# Editing a nanobody against a BrnT family toxin

The surface this nanobody covers on its target, a BrnT family toxin from Actinomycetes, is mostly a set of strands, with loops and helices at the rim. Phenylalanine, leucine and isoleucine make much of it oily, while a histidine, a glutamate and stretches of exposed backbone offer hydrogen bonds. All the structures and binding outcomes here are computed, and none is measured.

The target: MELKWTDKNEAHIARHGVSPAEVEQALSGRPLVFLHGREHTIIAQGTTYAGRYLTIVLTESIDGSFYVVTARDMTLRELKTFRKKKQ

The starting nanobody: QWQLVESGGGLVQAGGSLRLSCTASGFTVSTYNMGWYRQTAGNEREWVAFIAARGNTLYADSVKGRFTISRDNAKNTVYLQMNSLKPEDTAVYYCAAMRYSGGDYSGDSRNYWGQGTPVTVSS

Structure prediction before any mutation:
Amino acid sequence: MELKWTDKNEAHIARHGVSPAEVEQALSGRPLVFLHGREHTIIAQGTTYAGRYLTIVLTESIDGSFYVVTARDMTLRELKTFRKKKQ
Amino acid sequence: QWQLVESGGGLVQAGGSLRLSCTASGFTVSTYNMGWYRQTAGNEREWVAFIAARGNTLYADSVKGRFTISRDNAKNTVYLQMNSLKPEDTAVYYCAAMRYSGGDYSGDSRNYWGQGTPVTVSS
């Protein structure tokens, strides 16, 4: 799987203090939960190697990769659900 | 009523191949993000692969290069082609339709699951 990184989306997630490496860690780790988002987006929820809980929003790119729309820390409500609904 | 039915599991020797099928009713597979998961006894379900609504695919690192997810929209069916199988691929495999019922990602979200199809890989 390949994520599509651009200067734009890297700068966007940096506003939340998230690096591309942290996004890739969360998508490689366990547990990992996928949800169906608005307008056919993919919501991924996972944990970085340092234990940070992220919500990541992806869209499909025409080249077959996934564009990272945003990535941020889970809200408290998201984290509560994530801990309960381990896959 | 949404329903998912998995099939194609069985016993296979290491190095062998299987193709799992997941036929949906009550919804159209191409309008949702669809995935395969697997579970061994005493463990949490593990994500394996998914196919997004427009057709892009994503794989867990443990199966990349060996497994291929695809779909046939005319048959409303998602497939998991599993090649070069290893004993550690032994699990019950589940198809899931990813469904979200709220405006945030913390509310009453539910995936629809099939009944599962068992796969045993022996050496």
């Amino acid at each position: 799987m390949e994520l599509k990184w651009t200067d734009k989306n890297e700068a966007h997630i940096a506003r939340h203090g998230v690096s591309p490496a942290e996004v890739e860690q969360a998508l490689s780790g366990r547990p990992l939960v996928f949800l169906h988002g608005r307008e056919h987006t993919i919501i991924a929820q996972g944990t970085t190697y340092a234990g940070r809980y992220l919500t990541i929003v992806l869209t499909e790119s025409i080249d077959g990769s996934f564009y990272v729309v945003t990535a941020r820390d889970m809200t408290l409500r998201e984290l509560k659900t994530f801990r309960k609904k381990k896959q | 009523q949404w329903q998912l039915v998995e099939s194609g599991g069985g016993l296979v020797q290491a190095g062998g191949s299987l193709r799992l099928s997941c036929t949906a009713s009550g919804f159209t597979v191409s309008t949702y993000n669809m995935g395969w998961y697997r579970q061994t006894a005493g463990n949490e379900r593990e994500w394996v692969a998914f196919i997004a609504a427009r057709g892009n695919t994503l794989y867990a690192d443990s199966v990349k290069g060996r497994f291929t997810i695809s779909r046939d929209n005319a048959k409303n069916t998602v497939y998991l082609q599993m090649n070069s199988l290893k004993p550690e691929d032994t699990a019950v495999y589940y198809c899931a339709a990813m469904r979200y019922s709220g405006g945030d990602y913390s509310g009453d979200s539910r995936n629809y699951w099939g009944q599962g199809t068992p796969v045993t890989v022996s050496s």

Residues are numbered sequentially along each chain, not by an antibody scheme. The binder meets the target with part of its framework and its three variable loops, CDR1, CDR2 and CDR3. Every edit is to the binder, and each variant is built on the running best, initially the starting design.

## 1. Ala53Ile

Ala53, in the binder's CDR2, rests against target His40. Does Ala53Ile leave the predicted affinity intact? No, it actually increases, and this variant becomes the running best.

Ile53 still meets His40, and its backbone gains a hydrogen bond to target Glu60. Elsewhere, binder Ser109 reaches target Leu35, while binder Tyr32, Asn33 and Ala52 give up some contact. The larger, branched side chain may settle the loop more favorably against Glu60.

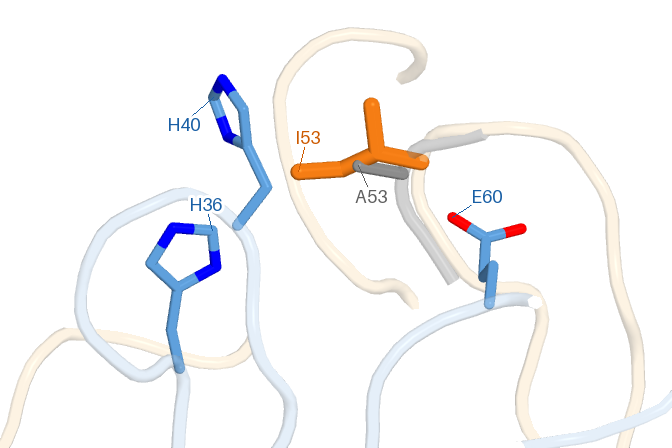
Ala53Ile near target His36, His40 and Glu60, with the old side chain in gray, the new one in orange and the target's residues in blue. Dashes in these pictures mark polar contacts in a single prediction; the text follows the consensus of the predictions, so the two can differ.

## 2. Tyr32His

Tyr32, in CDR1, only grazes target His36. Is the Tyr32His variant predicted to bind worse than the running best? No, they are comparable, and the edit is not kept.

The histidine brushes His36 just as lightly. With so little contact, the choice between these rings probably matters little.

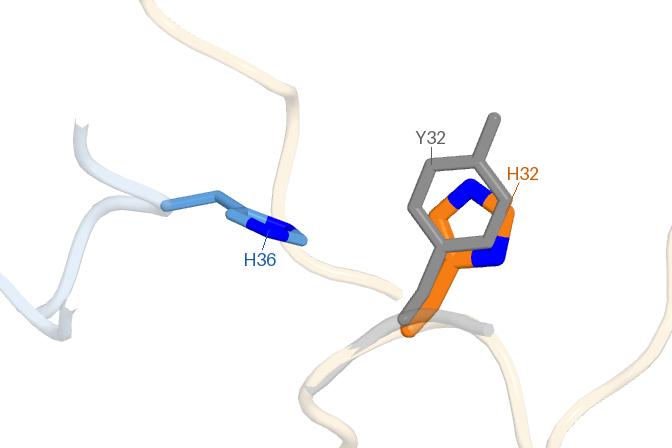
Tyr32His beside target His36.

## 3. Met98Thr

Met98, in CDR3, lies against target Phe34. If the Met98Thr variant were made, would it lose grip on the target? Yes, its grip is predicted to loosen, so methionine stays.

The binder shifts, and Thr98 meets target His36 and Glu39 instead. New hydrogen bonds form, but binder Glu46 loses its salt bridge to target Arg30, and binder Trp47 and Phe50 leave target Leu32 and Phe66, respectively. Short, polar threonine seems a poor substitute for a long, oily side chain on this patch.

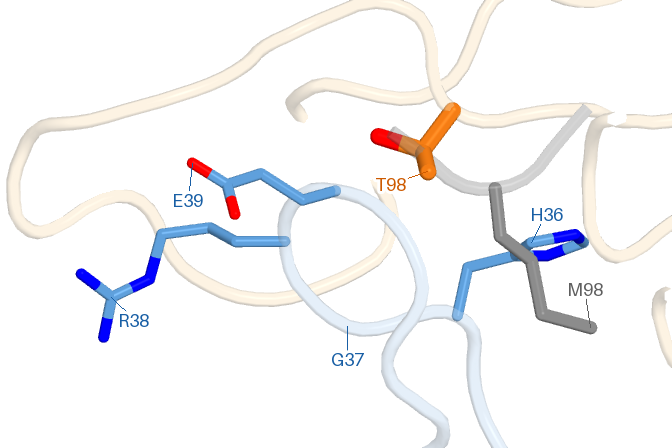
Met98Thr near target His36, Gly37, Arg38 and Glu39, with the old binder laid onto the new pose.

## 4. Asn33Arg, Arg54Ser and Leu58Lys

Binder Asn33 hydrogen-bonds to target His36, Arg54 leans on target Glu60 and bonds to it through the backbone, and Leu58 covers target Met1, Phe34 and Phe66. Do Asn33Arg, Arg54Ser and Leu58Lys leave the computed affinity intact? No, it drops sharply, and the edits are discarded.

No reliable bound structure emerges, so there are no new contacts to read. A charged lysine on an oily patch is one plausible cause, but any of the edits could contribute.

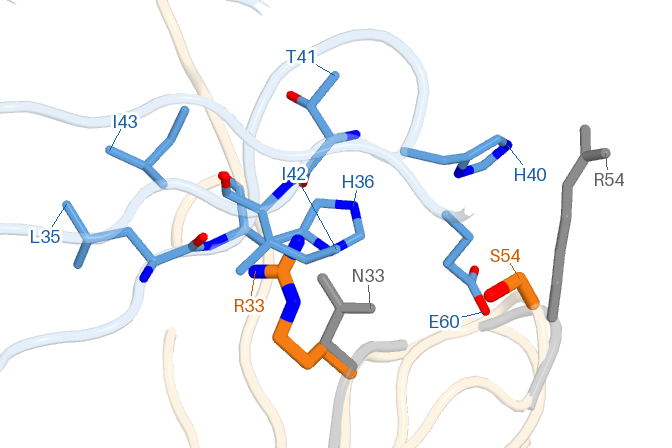
Asn33Arg and Arg54Ser laid onto the earlier design's pose, near target residues including His36, Ile42 and Glu60.

## 5. Thr31Lys

Thr31, in CDR1, makes only glancing contact with target His36. Is the Thr31Lys variant worse at binding than the running best? No, the predictions are comparable, and threonine remains.

The lysine finds no steady partner, and binder Ser109 slips off target Leu35. Position 31 appears too peripheral for the added charge to count.

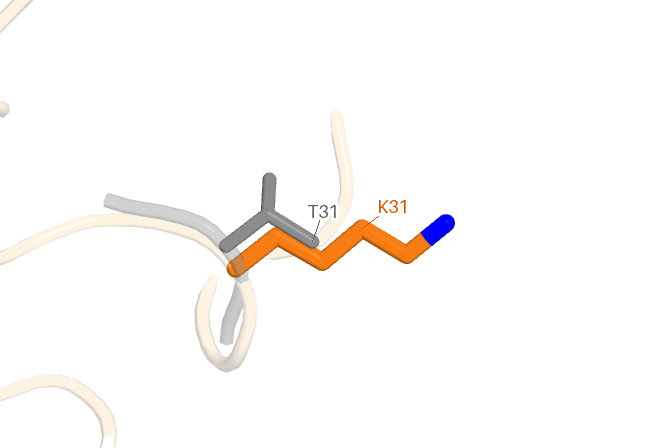
Thr31Lys, with no target residue close enough to be drawn.

## 6. Tyr32His, Met34Thr and Leu58Met

Binder Tyr32 skims target His36, Met34 has no steady target contact, and Leu58 sits on target Met1, Phe34 and Phe66. Would a variant with Tyr32His, Met34Thr and Leu58Met lose grip? No, its modelled grip tightens, and all three edits enter the running best.

Each new residue repeats its predecessor's pattern, so the contacts do not explain the gain. Flexible Met58 might fit the aromatic rings better, or Thr34 might adjust CDR1 from within. Tyr32His alone makes little difference, but neither of the other edits is isolated.

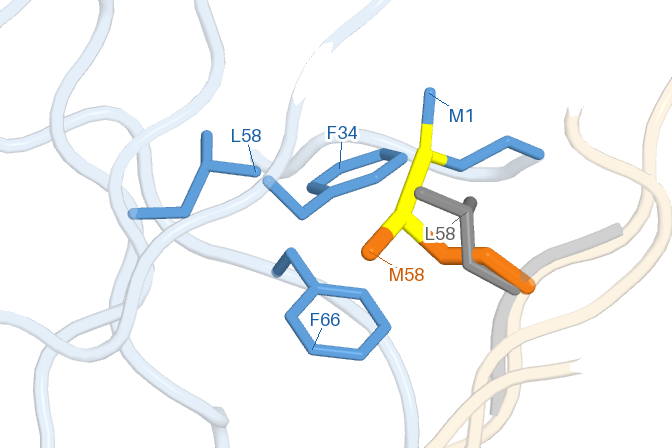
The binder's Leu58Met among the target's Met1, Phe34, Leu58 and Phe66.

## 7. Met58Leu, Arg99Leu and Ser106Tyr

Binder Met58 covers target Met1, Phe34 and Phe66, and Arg99 pairs backbone to backbone with target His36. Binder Ser106 touches target Arg77 and Glu78, with its backbone bonded to target Thr81. Do Met58Leu, Arg99Leu and Ser106Tyr leave affinity intact? No, predicted affinity drops, and none is kept.

Leu58 retains only Phe34, Leu99 hardly reaches His36, and Tyr106 meets only Glu78. Binder Tyr105 also loses its backbone bond to target Gln45. Contact thins at every edited site, so the cost may be shared.

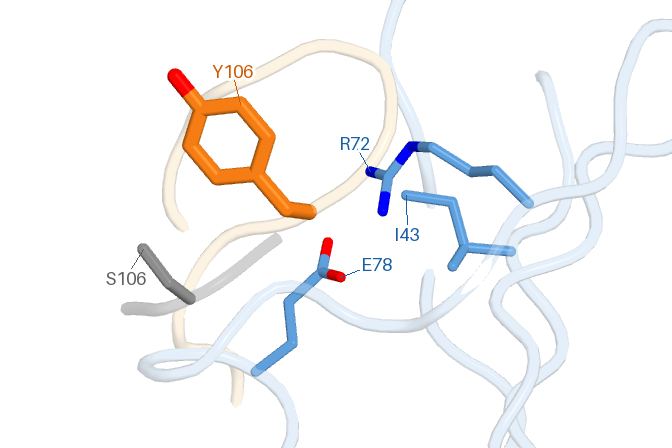
Ser106Tyr near target Ile43, Arg72 and Glu78, with the old binder laid onto the new pose.

## 8. Ser106Glu

Ser106, in CDR3, sits against target Arg77 and Glu78 and bonds through its backbone to target Thr81. Is the Ser106Glu variant expected to bind worse than the running best? No, they are comparable, and serine stays.

Glu106 trades those contacts for a salt bridge with Arg77. The charge pair may simply repay what is lost.

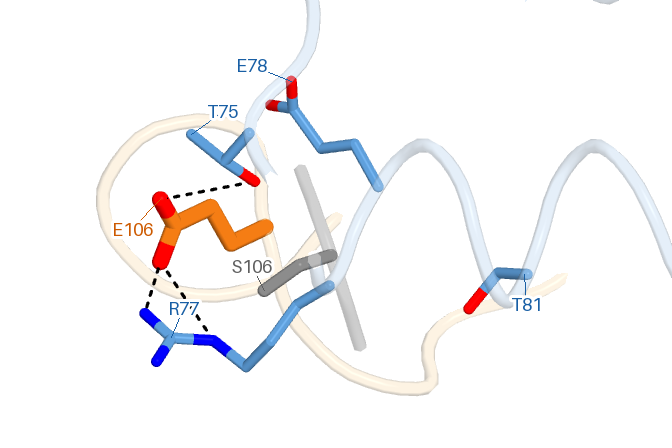
Ser106Glu beside target Thr75, Arg77, Glu78 and Thr81.

## 9. Phe50Tyr

Phe50, in CDR2, presses on target Ile42 and Phe66. If the Phe50Tyr variant were made, would it lose grip? Yes, its predicted grip loosens drastically, and the edit is dropped.

The variant cannot be placed on the target with confidence. Tyrosine adds only a hydroxyl, which suggests that this oily spot lacks either the room or a hydrogen-bond partner for it.

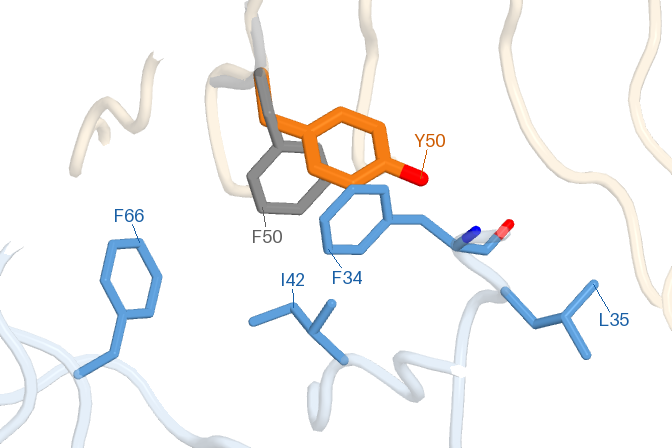
Phe50Tyr laid onto the earlier design's pose, near target Phe34, Leu35, Ile42 and Phe66.

## 10. Asn56Trp

Asn56, in CDR2, nestles against target Glu60, Gly64 and Phe66. Its backbone bonds to Glu60, and its side chain to the backbone of target Ser61, Gly64 and Ser65. Does Asn56Trp leave the modelled affinity intact? No, it falls steeply, and asparagine stays.

No dependable binding position is found. A small amide can both donate and accept hydrogen bonds, whereas tryptophan's bulky ring probably neither fits this turn nor satisfies its backbone.

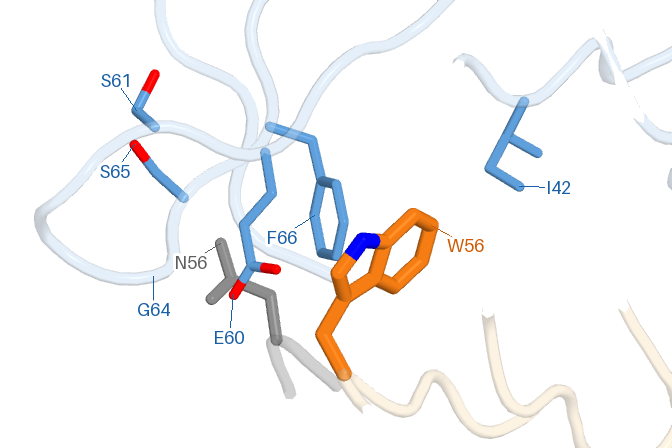
Asn56Trp with target Ile42, Glu60, Ser61, Gly64, Ser65 and Phe66.

## 11. Asn56His

Asn56His replaces the same binder amide, bonded to the backbone of target Ser61, Gly64 and Ser65, with a polar ring. Is this variant worse at binding than the running best? Yes, it is predicted to be far worse, and is set aside.

His56 hydrogen-bonds to target Glu60 and the Ser61 backbone, but only touches Gly64 and Ser65. Binder Phe50 also comes off target Phe66. Polarity alone seems insufficient, and the turn likely needs asparagine's particular geometry.

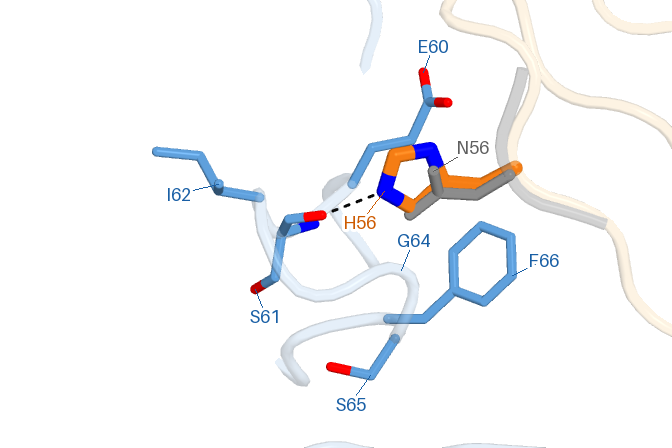
Asn56His with target Glu60, Ser61, Ile62, Gly64, Ser65 and Phe66.

## 12. Ser106Asp

Ser106Asp puts a short acid where the binder's serine meets target Arg77, Glu78 and Thr81. Would this variant lose grip on the target? No, its computed grip stays about the same, and the running best stands.

Asp106 rests on Arg77 and forms a salt bridge with it, but lets go of Glu78 and Thr81. As with glutamate, this looks like an even trade.

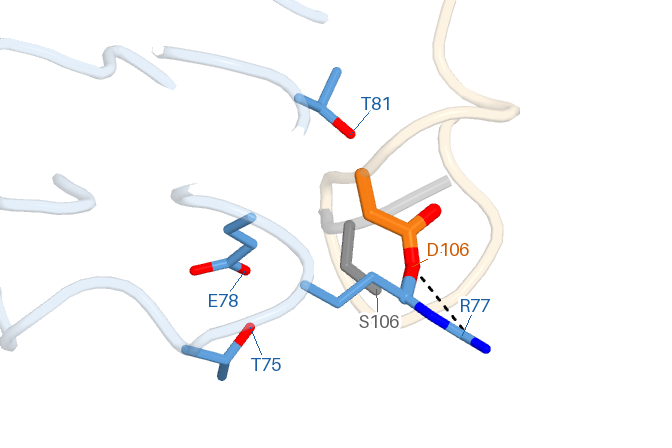
Ser106Asp beside target Thr75, Arg77, Glu78 and Thr81.

## 13. Arg54Tyr, Gly55Arg and Tyr105Asn

Binder Arg54 and Gly55 bond through their backbones to target Glu60. Binder Tyr105 lies on target Ile43, Thr55 and Glu78, with a backbone bond to target Gln45. Do Arg54Tyr, Gly55Arg and Tyr105Asn leave predicted affinity intact? No, it drops a long way, and all are discarded.

The binder shifts. Tyr54 keeps Glu60 and adds target Ser61 and Ile62, but Arg55 scarcely meets Glu60 and Asn105 has no lasting contact. Framework Glu46 and Trp47 leave target Arg30 and Leu32. Losing glycine's flexibility or the ring at 105 could be responsible, though the effects cannot be separated.

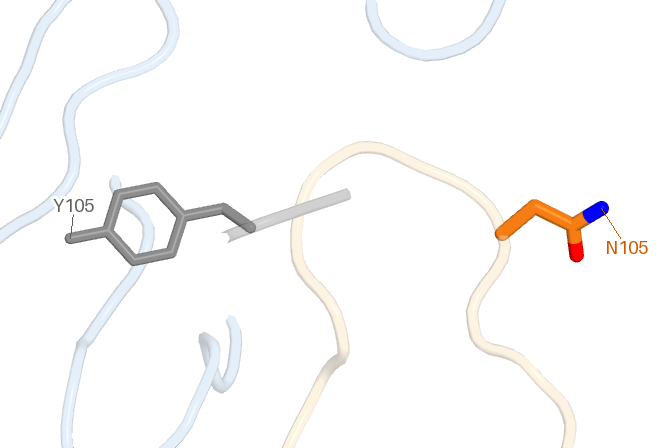
Tyr105Asn with the old binder laid onto the new pose and no target residue close enough to be drawn.

## 14. Ala52His, Asn56Gln and Met58Val

Binder Ala52 tucks against target Glu60 and Phe66, Asn56 bonds into the target turn between them, and Met58 covers target Met1, Phe34 and Phe66. Is the variant with Ala52His, Asn56Gln and Met58Val worse at binding than the running best? Yes, it is modelled as much worse, and is not kept.

Its placement is too uncertain to give contacts. Glutamine may overshoot asparagine's hydrogen bonds, though crowding by histidine or valine's shorter reach could also matter.

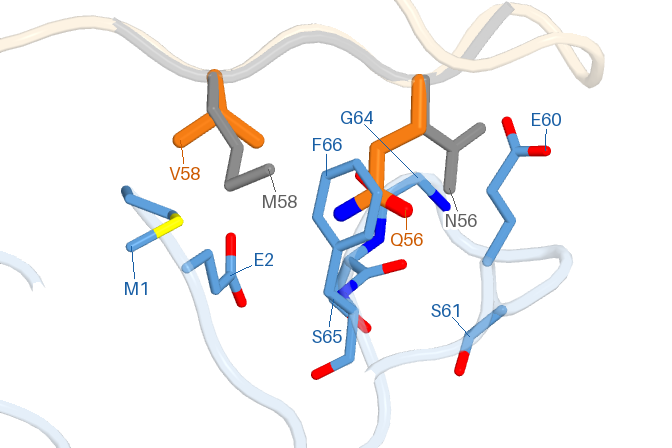
Asn56Gln and Met58Val laid onto the earlier design's pose, near target residues including Met1, Glu60, Gly64 and Phe66.

## 15. Ser101Thr

Ser101, in CDR3, hydrogen-bonds backbone to backbone with target His36. If the Ser101Thr variant were made, would it lose grip? No, its expected grip is about the same, and serine remains.

Thr101 keeps the bond and adds contact with target Leu35, while binder Tyr105 loses its backbone bond to target Gln45. These small changes may offset each other.

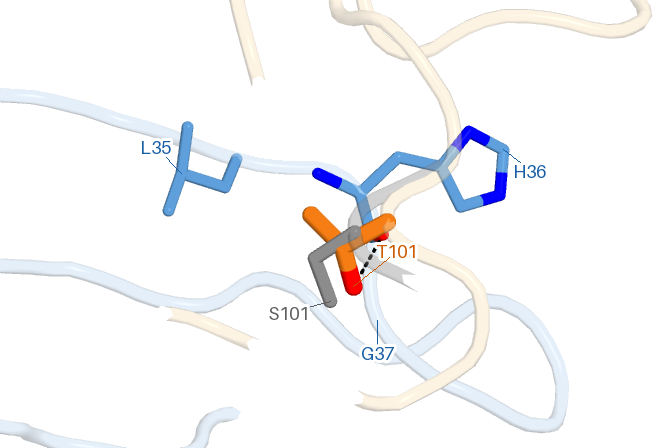
Ser101Thr beside target Leu35, His36 and Gly37.

## 16. Arg99Tyr

Arg99, in CDR3, also pairs its backbone with that of target His36. Does Arg99Tyr leave the binder's affinity intact? No, predicted affinity drops, and the edit is left behind.

Tyr99 merely brushes His36, binder Met98 comes off target Leu35, and binder Tyr105 loses its bond to target Gln45. The His36 pairing also disappears in the variant carrying Leu99, suggesting that this side chain influences how the loop's backbone lies.

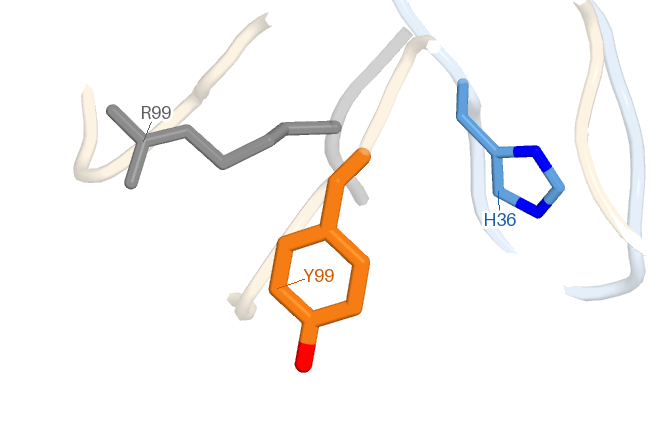
Arg99Tyr beside target His36.

## 17. Arg99Pro

Arg99Pro puts a rigid ring where the binder's arginine makes its backbone bond to target His36. Is this variant worse at binding than the running best? No, it is predicted to be better, and it becomes the running best.

Pro99 keeps the bond, which proline can accept through its carbonyl, and settles against target Leu35. Binder Asn33 gains contact and hydrogen bonds with His36, although binder Ile53 leaves target His40 and binder Tyr100 leaves target Gly37 and Arg38. Proline restricts the backbone and may hold CDR3 in a shape that suits this strand.

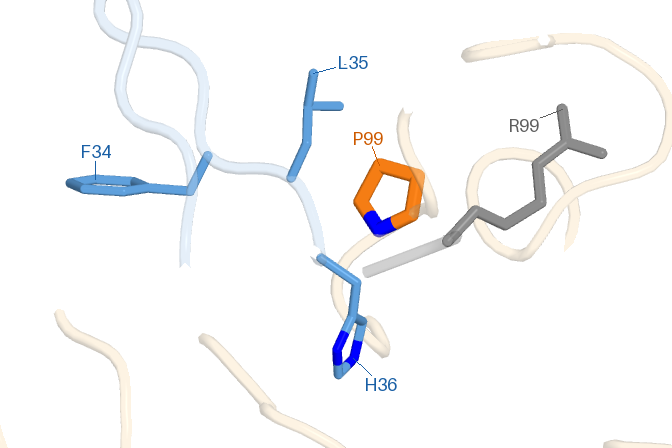
Arg99Pro beside target Phe34, Leu35 and His36.

## 18. Arg110Ser

Arg110, in CDR3, has no consistent contact with the target. Would the Arg110Ser variant lose grip? No, its modelled grip stays about level, and the edit is not carried forward.

Ser110 finds no partner either, though framework Glu44 now touches target Lys86. The side chain at 110 probably contributes little to the interface.

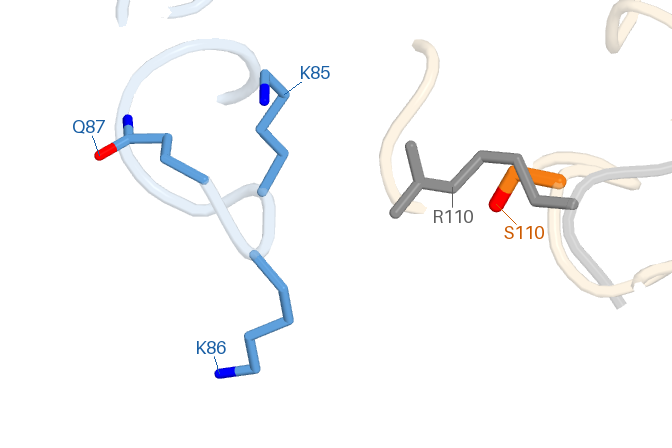
Arg110Ser near target Lys85, Lys86 and Gln87.

## 19. Gly55Tyr, Pro99Ile and Tyr100Gln

Binder Gly55 bonds through its backbone to target Glu60, Pro99 touches target Leu35 and pairs with target His36, and binder Tyr100 leans on that histidine. Do Gly55Tyr, Pro99Ile and Tyr100Gln leave computed affinity intact? No, it drops heavily, and the running best stands.

The binder moves. Tyr55 keeps the Glu60 bond, Gln100 still meets His36, and binder Ile53 regains target His40. However, Ile99 only skims His36, and binder Asn33 loses its hold there. This fits the idea that proline shapes CDR3, but the other edits may share the blame.

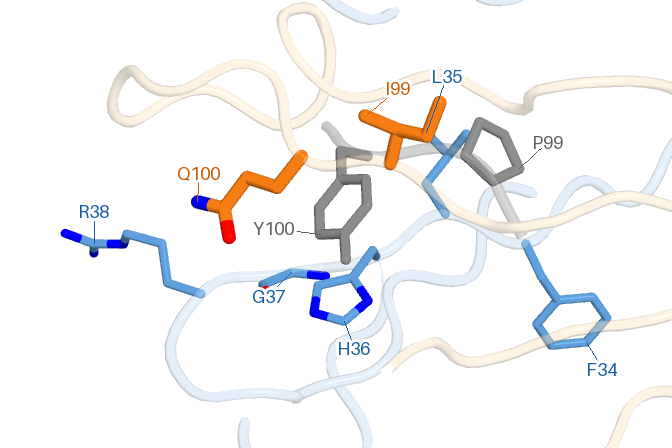
Pro99Ile and Tyr100Gln along target Phe34, Leu35, His36, Gly37 and Arg38.

## The overall best design

The best design is variant 17, which carries Tyr32His, Met34Thr, Ala53Ile, Leu58Met and Arg99Pro. It is predicted to bind far better than the start, and its interface is modelled with confidence.

Its sequence: QWQLVESGGGLVQAGGSLRLSCTASGFTVSTHNTGWYRQTAGNEREWVAFIAIRGNTMYADSVKGRFTISRDNAKNTVYLQMNSLKPEDTAVYYCAAMPYSGGDYSGDSRNYWGQGTPVTVSS

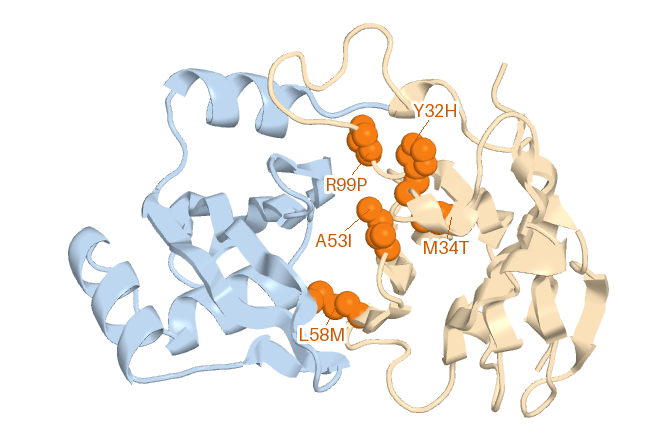
The whole final complex, with the target in pale blue, the binder in pale orange and the side chains that differ from the start as orange spheres.

## What this target wants from a binder

The predictions favor oily side chains over the target's Leu32, Phe34, Leu35, Ile42 and Phe66. Binder Trp47, Phe50, Met58 and Met98 supply them, with binder Glu46 pairing with target Arg30 at the rim. Avoid adding a hydroxyl to Phe50 or shortening Met98 to threonine.

Around target Glu60 and the turn that follows it, they favor a CDR2 that offers backbone hydrogen bonds from positions 54 to 56, with isoleucine rather than alanine at 53 and asparagine at 56. Every variant that replaces Asn56 fares far worse. Keeping binder Ala52 and Gly55 small and Tyr105 aromatic looks prudent, although these change only alongside other edits.

Along target Leu35 and His36, they favor backbone pairing from binder positions 99 and 101, supported by binder Asn33. Proline does best of the residues tried at 99, while variants with leucine, isoleucine or tyrosine there lose that position's pairing. By contrast, the single edits at binder positions 31, 32, 101, 106 and 110 change little, even when they add a salt bridge. Predicted binding seems to rest mainly on a well-covered oily patch and on loops shaped to meet the target's backbone.